The starting design is a 117-residue nanobody whose three CDR loops rest against the strands and an adjoining loop of its target, a bacterial Ig-like domain-containing protein of viral origin.

Target sequence: MAKRFATLSSPPAVRARLQAALFHSREQRLARQGSSVAVPVISSATPTGGDVDVVGTSVSGALIIVYVDGTESARARADAAGNWTTTVTGLASGTYNFTATATSYGMTSAATAAEGVVIA

Starting nanobody: QVQLQESGGGLVEAGGSLRLSCLGSGLIDDLNSVGWFRQAPGKEREFVASINVFSGRTNYADSVKGRFTISRDNAKNTVYLQMSSLKPEDTAVYYCAGRRFSGRRVWGQGTQVTVSS

The predicted pose of the binder on its target:
Amino acid sequence: MAKRFATLSSPPAVRARLQAALFHSREQRLARQGSSVAVPVISSATPTGGDVDVVGTSVSGALIIVYVDGTESARARADAAGNWTTTVTGLASGTYNFTATATSYGMTSAATAAEGVVIA
Amino acid sequence: QVQLQESGGGLVEAGGSLRLSCLGSGLIDDLNSVGWFRQAPGKEREFVASINVFSGRTNYADSVKGRFTISRDNAKNTVYLQMSSLKPEDTAVYYCAGRRFSGRRVWGQGTQVTVSS
Repeated sequence: MAKRFATLSSPPAVRARLQAALFHSREQRLARQGSSVAVPVISSATPTGGDVDVVGTSVSGALIIVYVDGTESARARADAAGNWTTTVTGLASGTYNFTATATSYGMTSAATAAEGVVIA
Repeated sequence: QVQLQESGGGLVEAGGSLRLSCLGSGLIDDLNSVGWFRQAPGKEREFVASINVFSGRTNYADSVKGRFTISRDNAKNTVYLQMSSLKPEDTAVYYCAGRRFSGRRVWGQGTQVTVSS
């Protein structure tokens, strides 16, 4: 038995789509289930000088946002096969935590687990 | 499509200063970073400086640290390279470069900087 919700749901900063055509509601809640985006994968994060080349996978065509210690630091677009690459620039020597999200059809995934990167 | 155009090159005496500009037009919103590279005659193109368009972090080649400053004016879609304490070794064609989300670089046409003794 499938539930349809017409709720305002915005764990990502993206507007929820509102569709309540098959739902007779006493309380209108925006549906959030079944439209979540799979968490992307960071396959590698390889330092080259002050830059870090990041390679990964996601749902096809997703917008990828890469964060360094919680700060947005690069974007990528996944291709039709779900592969993406990008480069984070401007990092000094140190240890950094990389995470990423995927956005598809206005919905944004949870972040990846942190990937630790040491820049010498 | 992104287009980058450099300006501000010229002849300057050693110890002097010069500011290069890189004007972006077209689809500049799909760049991750903008930077500067240079190429002296007979040498490979080398990295000079970059600025991350999201975080604002900068990076510099060791040879220019303390002398060059990269900055960005978002209102003018322009990235600057302020060069100070110039040396004859800084003589080169300077190229503005952007890195797209796809990983491909886009290059400007280059501007000549000549530092005379």

Residues are numbered sequentially along each chain, without an antibody numbering scheme. The binder's Asn32, Asn52 and Arg99 form hydrogen bonds to the target, while its Ser33, Phe54, Arg57 and Phe101 add packing. All structures are computed, and every statement about binding is a prediction from a modelled interface rather than a measurement. Each trial is compared with the reference, the best design up to that point.

## Trial 1: position 57

Binder Arg57, in CDR2, lies against target Gly90 and Leu91. What does changing Arg57 to Tyr do?

Result: Predicted affinity decreases, and the starting design remains the reference. The variant cannot be placed reliably, so its contacts offer no explanation.

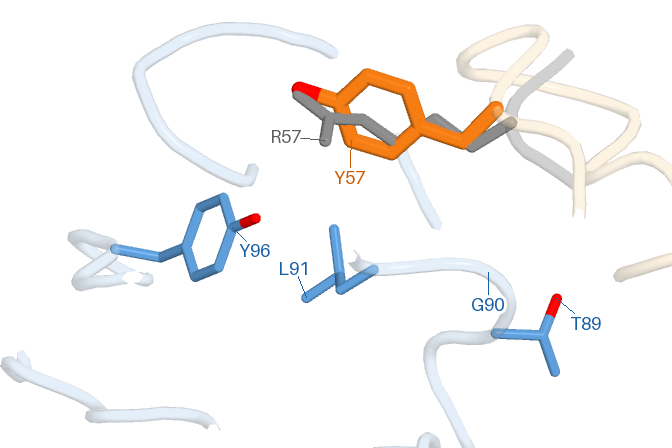
Arg57 to Tyr near target Gly90 and Leu91, with the old side chain gray, the new one orange and target residues blue. The close-ups each come from a single predicted structure, whose polar contacts are dashed; a bond that most other predictions lack is treated as absent in the text.

## Trial 2: position 52

Binder Asn52, in CDR2, hydrogen-bonds to the backbone of target Ser73 and Thr89 and to the Thr89 side chain. How does Asn52 to Tyr fare?

Result: It scores below the reference, with an uncertain pose. A bulky ring probably cannot reproduce the short amide's bonds.

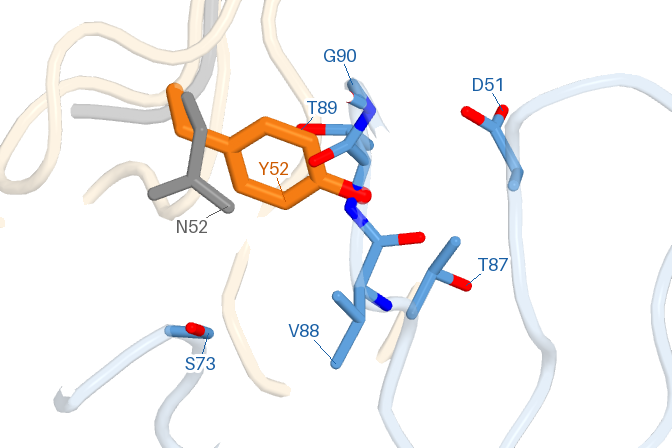
Asn52 to Tyr, overlaid on the earlier pose beside target Ser73 and Thr89.

## Trial 3: position 54

Binder Phe54, in CDR2, covers the target strand from Glu72 to Arg75. What follows from Phe54 to Arg?

Result: The replacement is predicted to strengthen binding and enters the reference. Arg54 packs against target Glu72, Ser73 and Arg75, while binder Ser33 loses contact with target Thr89. These contacts do not explain the gain, especially as Arg75 carries a like charge.

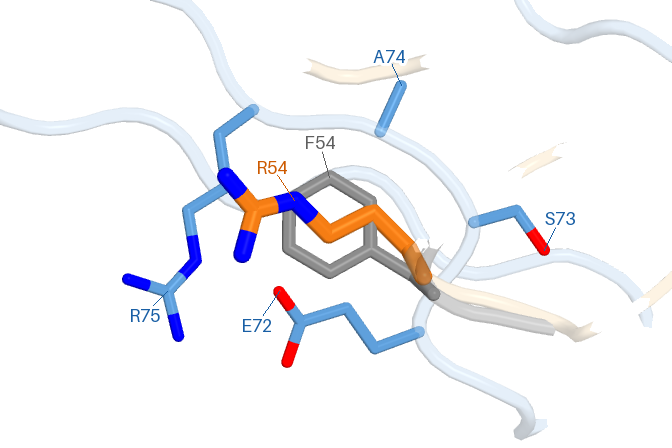
Phe54 to Arg along target Glu72 through Arg75.

## Trial 4: position 57

With Arg54 in place, what happens on repeating Arg57 to Tyr, at the binder position that initially touched target Gly90 and Leu91?

Result: Predicted affinity decreases sharply, and no dependable pose emerges. Both attempts suggest that arginine's flexibility or charge suits this loop better than a ring.

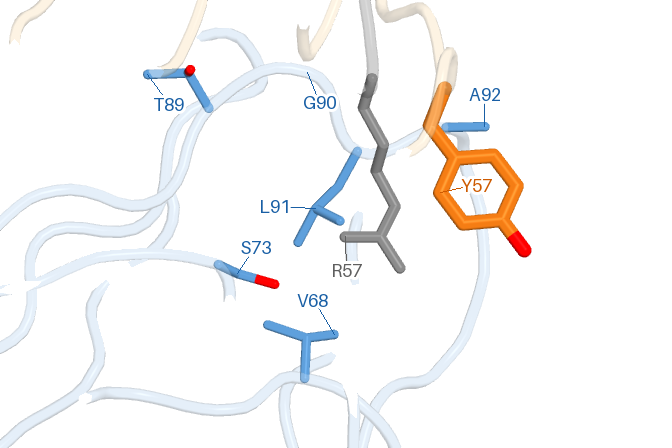
Arg57 to Tyr beside target Thr89 through Ala92.

## Trial 5: position 101

Binder Phe101, in CDR3, rests on target Leu63, Arg75 and Ala76. What is the effect of Phe101 to Arg?

Result: The variant is a far poorer predicted binder, with no settled placement. A positive charge may be ill suited to a partly nonpolar patch that already holds an arginine.

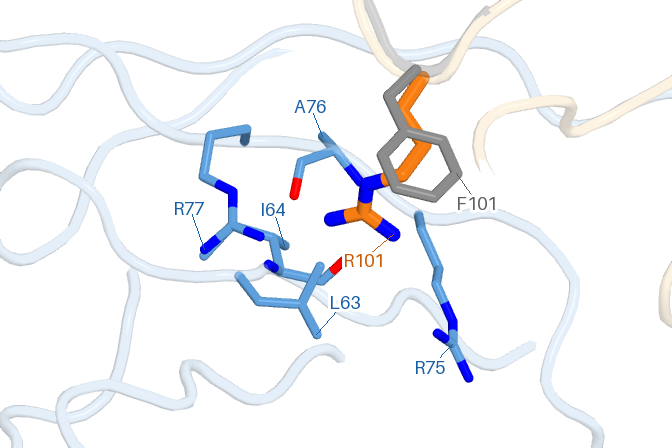
Phe101 to Arg, superimposed on the earlier pose near target Leu63, Arg75 and Ala76.

## Trial 6: positions 32 and 55

Binder Asn32, in CDR1, touches target Ala74 and Arg75 and hydrogen-bonds to Thr86 and the Arg75 backbone. Binder Ser55 meets target Ser73. How do Asn32 to Gln and Ser55 to Glu fare together?

Result: The modelled interface deteriorates greatly, leaving the pose unresolved. Glutamine may overshoot the hydrogen-bond partners, or glutamate may repel target Glu72, but the effects cannot be separated.

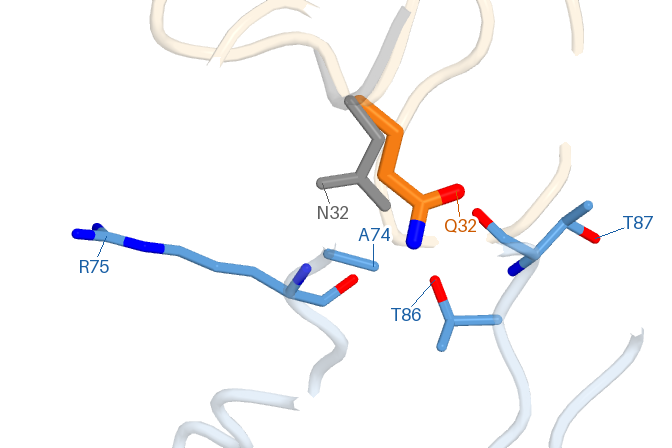
Asn32 to Gln, overlaid on the earlier pose near target Arg75 and Thr86.

## Trial 7: positions 55 and 59

Binder Ser55 sits against target Ser73, while binder Asn59 only grazes target Gly50, Asp51 and Gly90. What comes of Ser55 to Thr with Asn59 to Arg?

Result: The pair scores far below the reference and has no trustworthy pose. Both replacements add bulk, so either might crowd the interface.

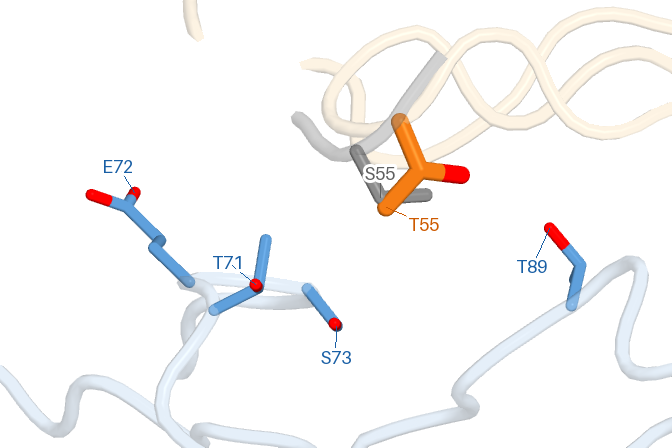
Ser55 to Thr near target Thr71, Glu72 and Ser73.

## Trial 8: positions 32 and 101

Binder Asn32 bonds to target Arg75 and Thr86, and binder Phe101 covers the patch around target Leu63. What about Asn32 to Ser with Phe101 to Leu?

Result: Together they are predicted to weaken binding greatly. The new contacts are uncertain, though the smaller side chains may fall short of their partners.

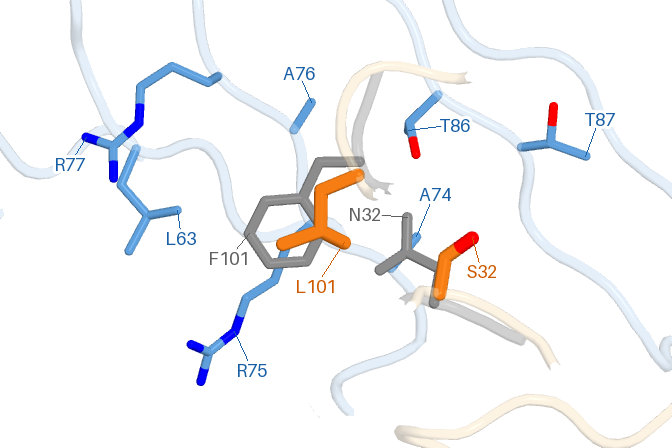
Asn32 to Ser and Phe101 to Leu, laid onto the earlier pose near target Leu63, Arg75 and Thr86.

## Trial 9: position 99

Binder Arg99, in CDR3, leans on target Thr87. How does Arg99 to Tyr compare?

Result: Predicted affinity decreases steeply, and the binder's placement is unclear. A rigid, neutral ring may fit poorly where a flexible, charged chain lay.

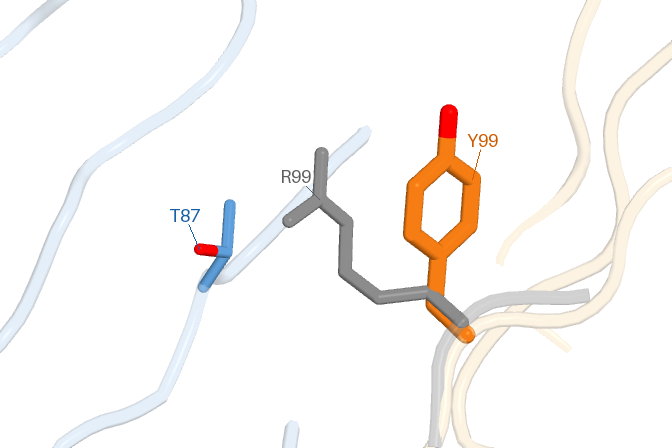
Arg99 to Tyr, overlaid on the earlier pose beside target Thr87.

## Trial 10: positions 32 and 101

Binder Asn32 and Phe101 both touch target Arg75. What happens with Asn32 to Phe and Phe101 to Arg?

Result: This is a much poorer predicted binder, without a reliable pose. Arg101 alone causes a large drop in trial 5, so the contribution of Phe32 is unknown.

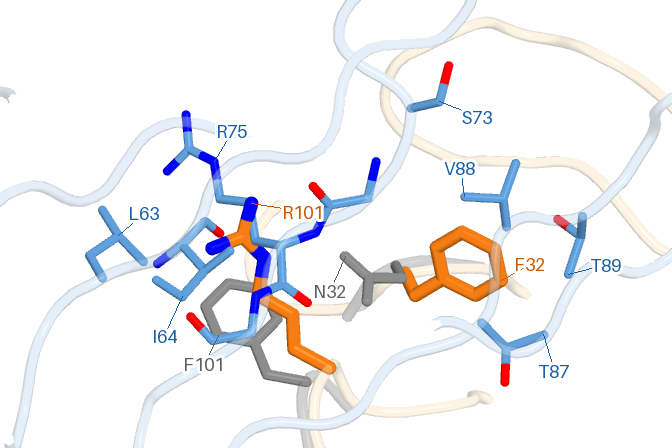
Asn32 to Phe and Phe101 to Arg, superimposed on the earlier pose near target Leu63, Ala74 and Arg75.

## Trial 11: positions 32 and 101

The binder has an amide bonded to target Thr86 and a ring against target Leu63. What if these chemistries trade places, through Asn32 to Tyr and Phe101 to Gln?

Result: The variant scores far below the reference, and its contacts cannot be assigned. Lost hydrogen bonds, lost aromatic packing or both could be responsible.

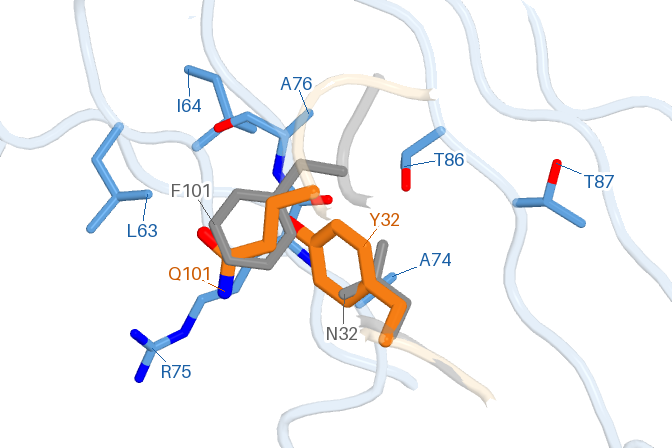
Asn32 to Tyr and Phe101 to Gln, laid onto the earlier pose near target Leu63, Arg75 and Thr86.

## Trial 12: position 101

The reference still carries only Phe54 to Arg, and its Phe101 contacts target Leu63, Arg75 and Ala76. What does Phe101 to Trp do?

Result: The modelled interface improves greatly, and this becomes the reference. Trp101 keeps those partners and adds a hydrogen bond from its backbone to target Thr86. Binder Ser33 regains target Thr89, and binder Arg99 forms a salt bridge with target Asp51. The broader ring probably fills the patch better and helps seat CDR3.

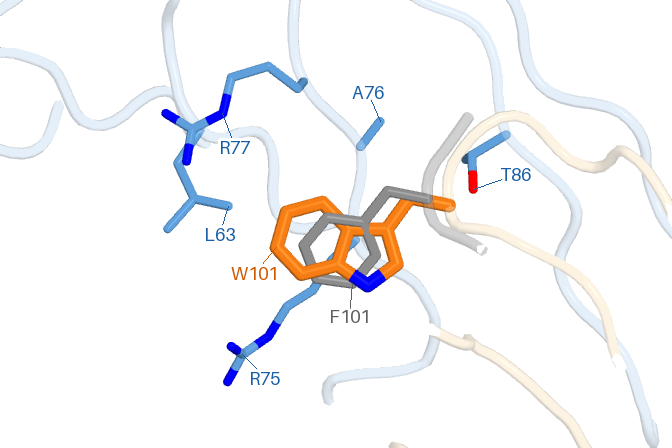
Phe101 to Trp among target Leu63, Arg75, Ala76 and Thr86.

## Trial 13: position 54

Binder Arg54 runs along target Glu72 through Arg75, close to the latter's positive charge. How does Arg54 to Lys fare?

Result: It is predicted to weaken binding severely, and no clear pose is found. Positive charge alone seems insufficient, and arginine's flat guanidinium group may pack in a way lysine cannot.

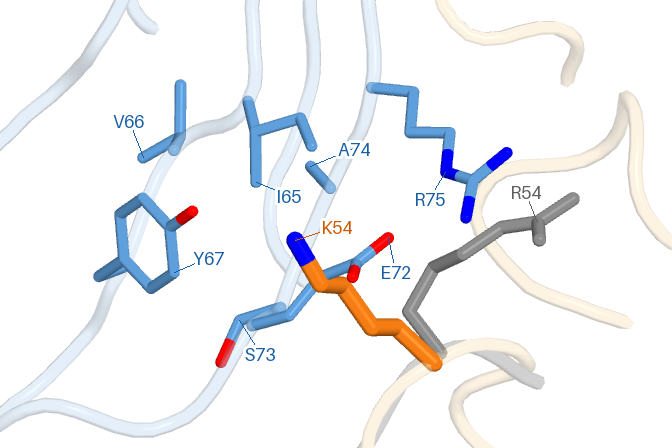
Arg54 to Lys, overlaid on the earlier pose along target Glu72 through Arg75.

## Trial 14: positions 33 and 104

Binder Ser33, in CDR1, touches target Thr89, while binder Arg104, in CDR3, has no consistent target partner. What follows from Ser33 to Gly with Arg104 to Asp?

Result: Predicted affinity increases, and both replacements join the reference. Gly33 only brushes Thr89, and Asp104 makes no lasting target contact. Binder Asn32 gains a hydrogen bond to the target's Thr87 backbone, binder Asn52 packs against target Ser73, and binder Arg57 trades target Leu91 for a salt bridge with Asp69. Glycine may let the loops settle differently, but neither replacement is tested alone.

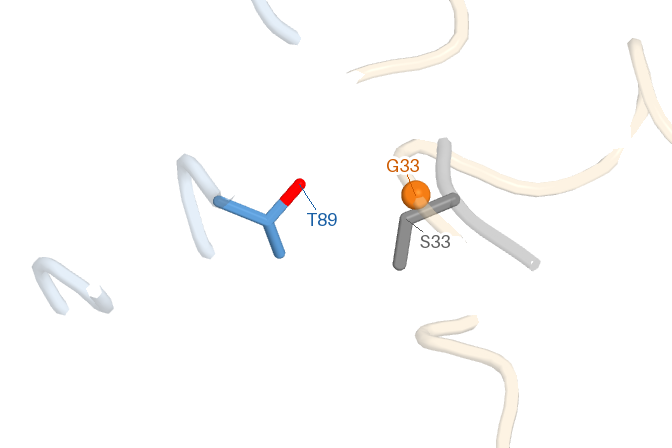
Ser33 to Gly beside target Thr89.

## Trial 15: position 102

Binder Ser102, in CDR3, lightly touches target Thr85 and Thr86. What is the effect of Ser102 to Glu?

Result: The modelled interface deteriorates, so serine stays. Glu102 only skims target Arg77, and binder Trp101 loses its backbone bond to target Thr86. That loss may outweigh new contacts from binder Phe47 to target Gly50 and from binder Asn59 to the target's Leu91 backbone.

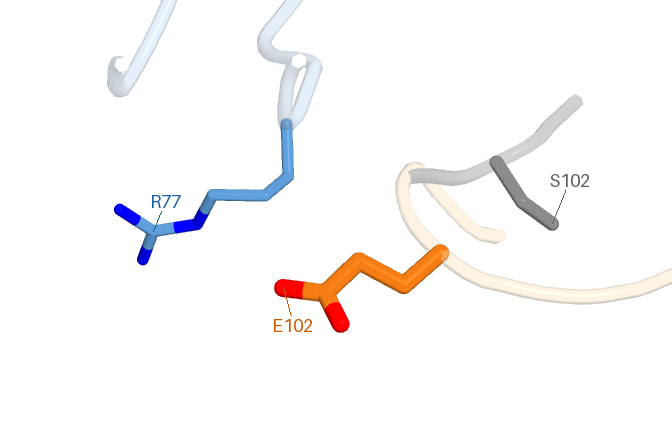
Ser102 to Glu near target Arg77, with the old binder laid onto the new pose.

## Trial 16: position 54

Binder Arg54 still lies along target Glu72 through Arg75, beside a like charge. What does Arg54 to Phe, restoring the original residue, do now?

Result: It scores below the reference, in agreement with trial 3. Phenylalanine touches the same residues without the charge conflict, so the contacts leave the preference for arginine unexplained.

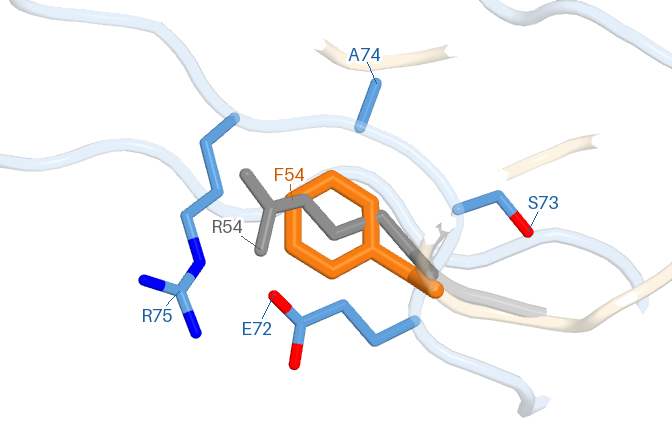
Arg54 to Phe along target Glu72 through Arg75.

## Trial 17: position 58

Binder Thr58, in CDR2, makes glancing contact with target Gly90 and Ala92. How does Thr58 to Pro compare?

Result: The variant is a poorer predicted binder. Pro58 just reaches Gly90, and binder Arg57 returns to target Leu91 but loses its salt bridge with Asp69. Binder Asn59 gains a hydrogen bond to the Leu91 backbone. Proline's rigidity may reshape the loop at the expense of the charge pair.

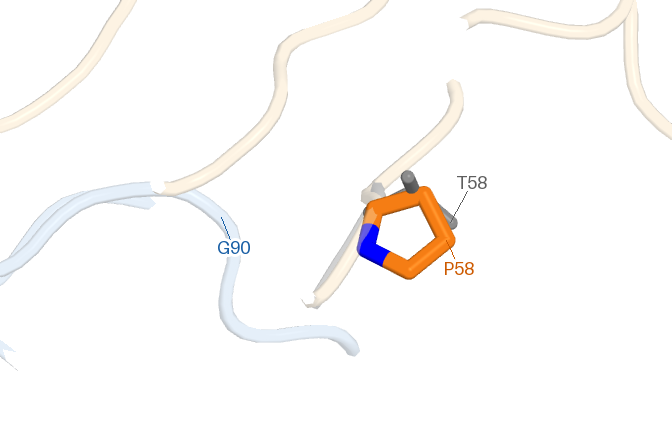
Thr58 to Pro beside target Gly90.

## The best design

The design from trial 14 is the best overall, scoring far above the start with a confidently modelled interface. It carries Ser33 to Gly, Phe54 to Arg, Phe101 to Trp and Arg104 to Asp.

Final sequence: QVQLQESGGGLVEAGGSLRLSCLGSGLIDDLNGVGWFRQAPGKEREFVASINVRSGRTNYADSVKGRFTISRDNAKNTVYLQMSSLKPEDTAVYYCAGRRWSGDRVWGQGTQVTVSS

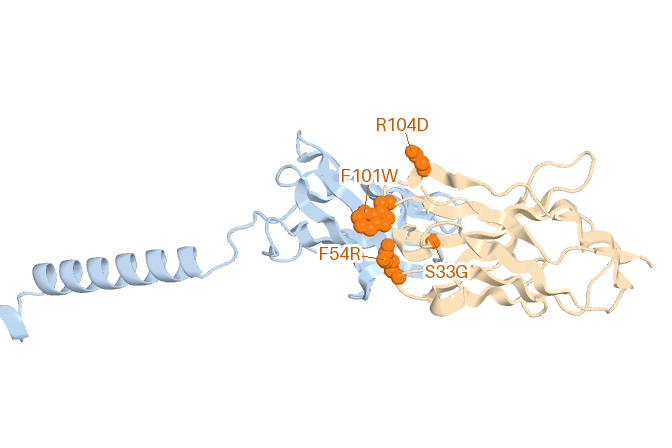
The whole final complex, with the target pale blue, the binder pale orange and side chains that differ from the start as orange spheres.

## What does this target want from a binder?

The predictions favor a large aromatic residue at binder position 101, where tryptophan covers target Leu63, Arg75 and Ala76. They also favor short amides at 32 and 52, which hydrogen-bond to the target backbone at Arg75 and Thr87, and at Ser73 and Thr89, respectively. The case for Asn32 is less direct, since it is only replaced in pairs.

Arginine is preferred at binder positions 54, 57 and 99. The first lies along target Glu72 through Arg75, and the others pair with target Asp69 and Asp51. Binder Arg105 also forms a salt bridge with Asp51, and binder Asn59 rests on target Gly90 through Ala92. The binder's Gly33 and Asp104 are favored together, with their separate contributions unknown.

In the binder, the predictions argue against tyrosine at 52, 57 or 99, phenylalanine and especially lysine at 54, arginine at 101, glutamate at 102 and proline at 58.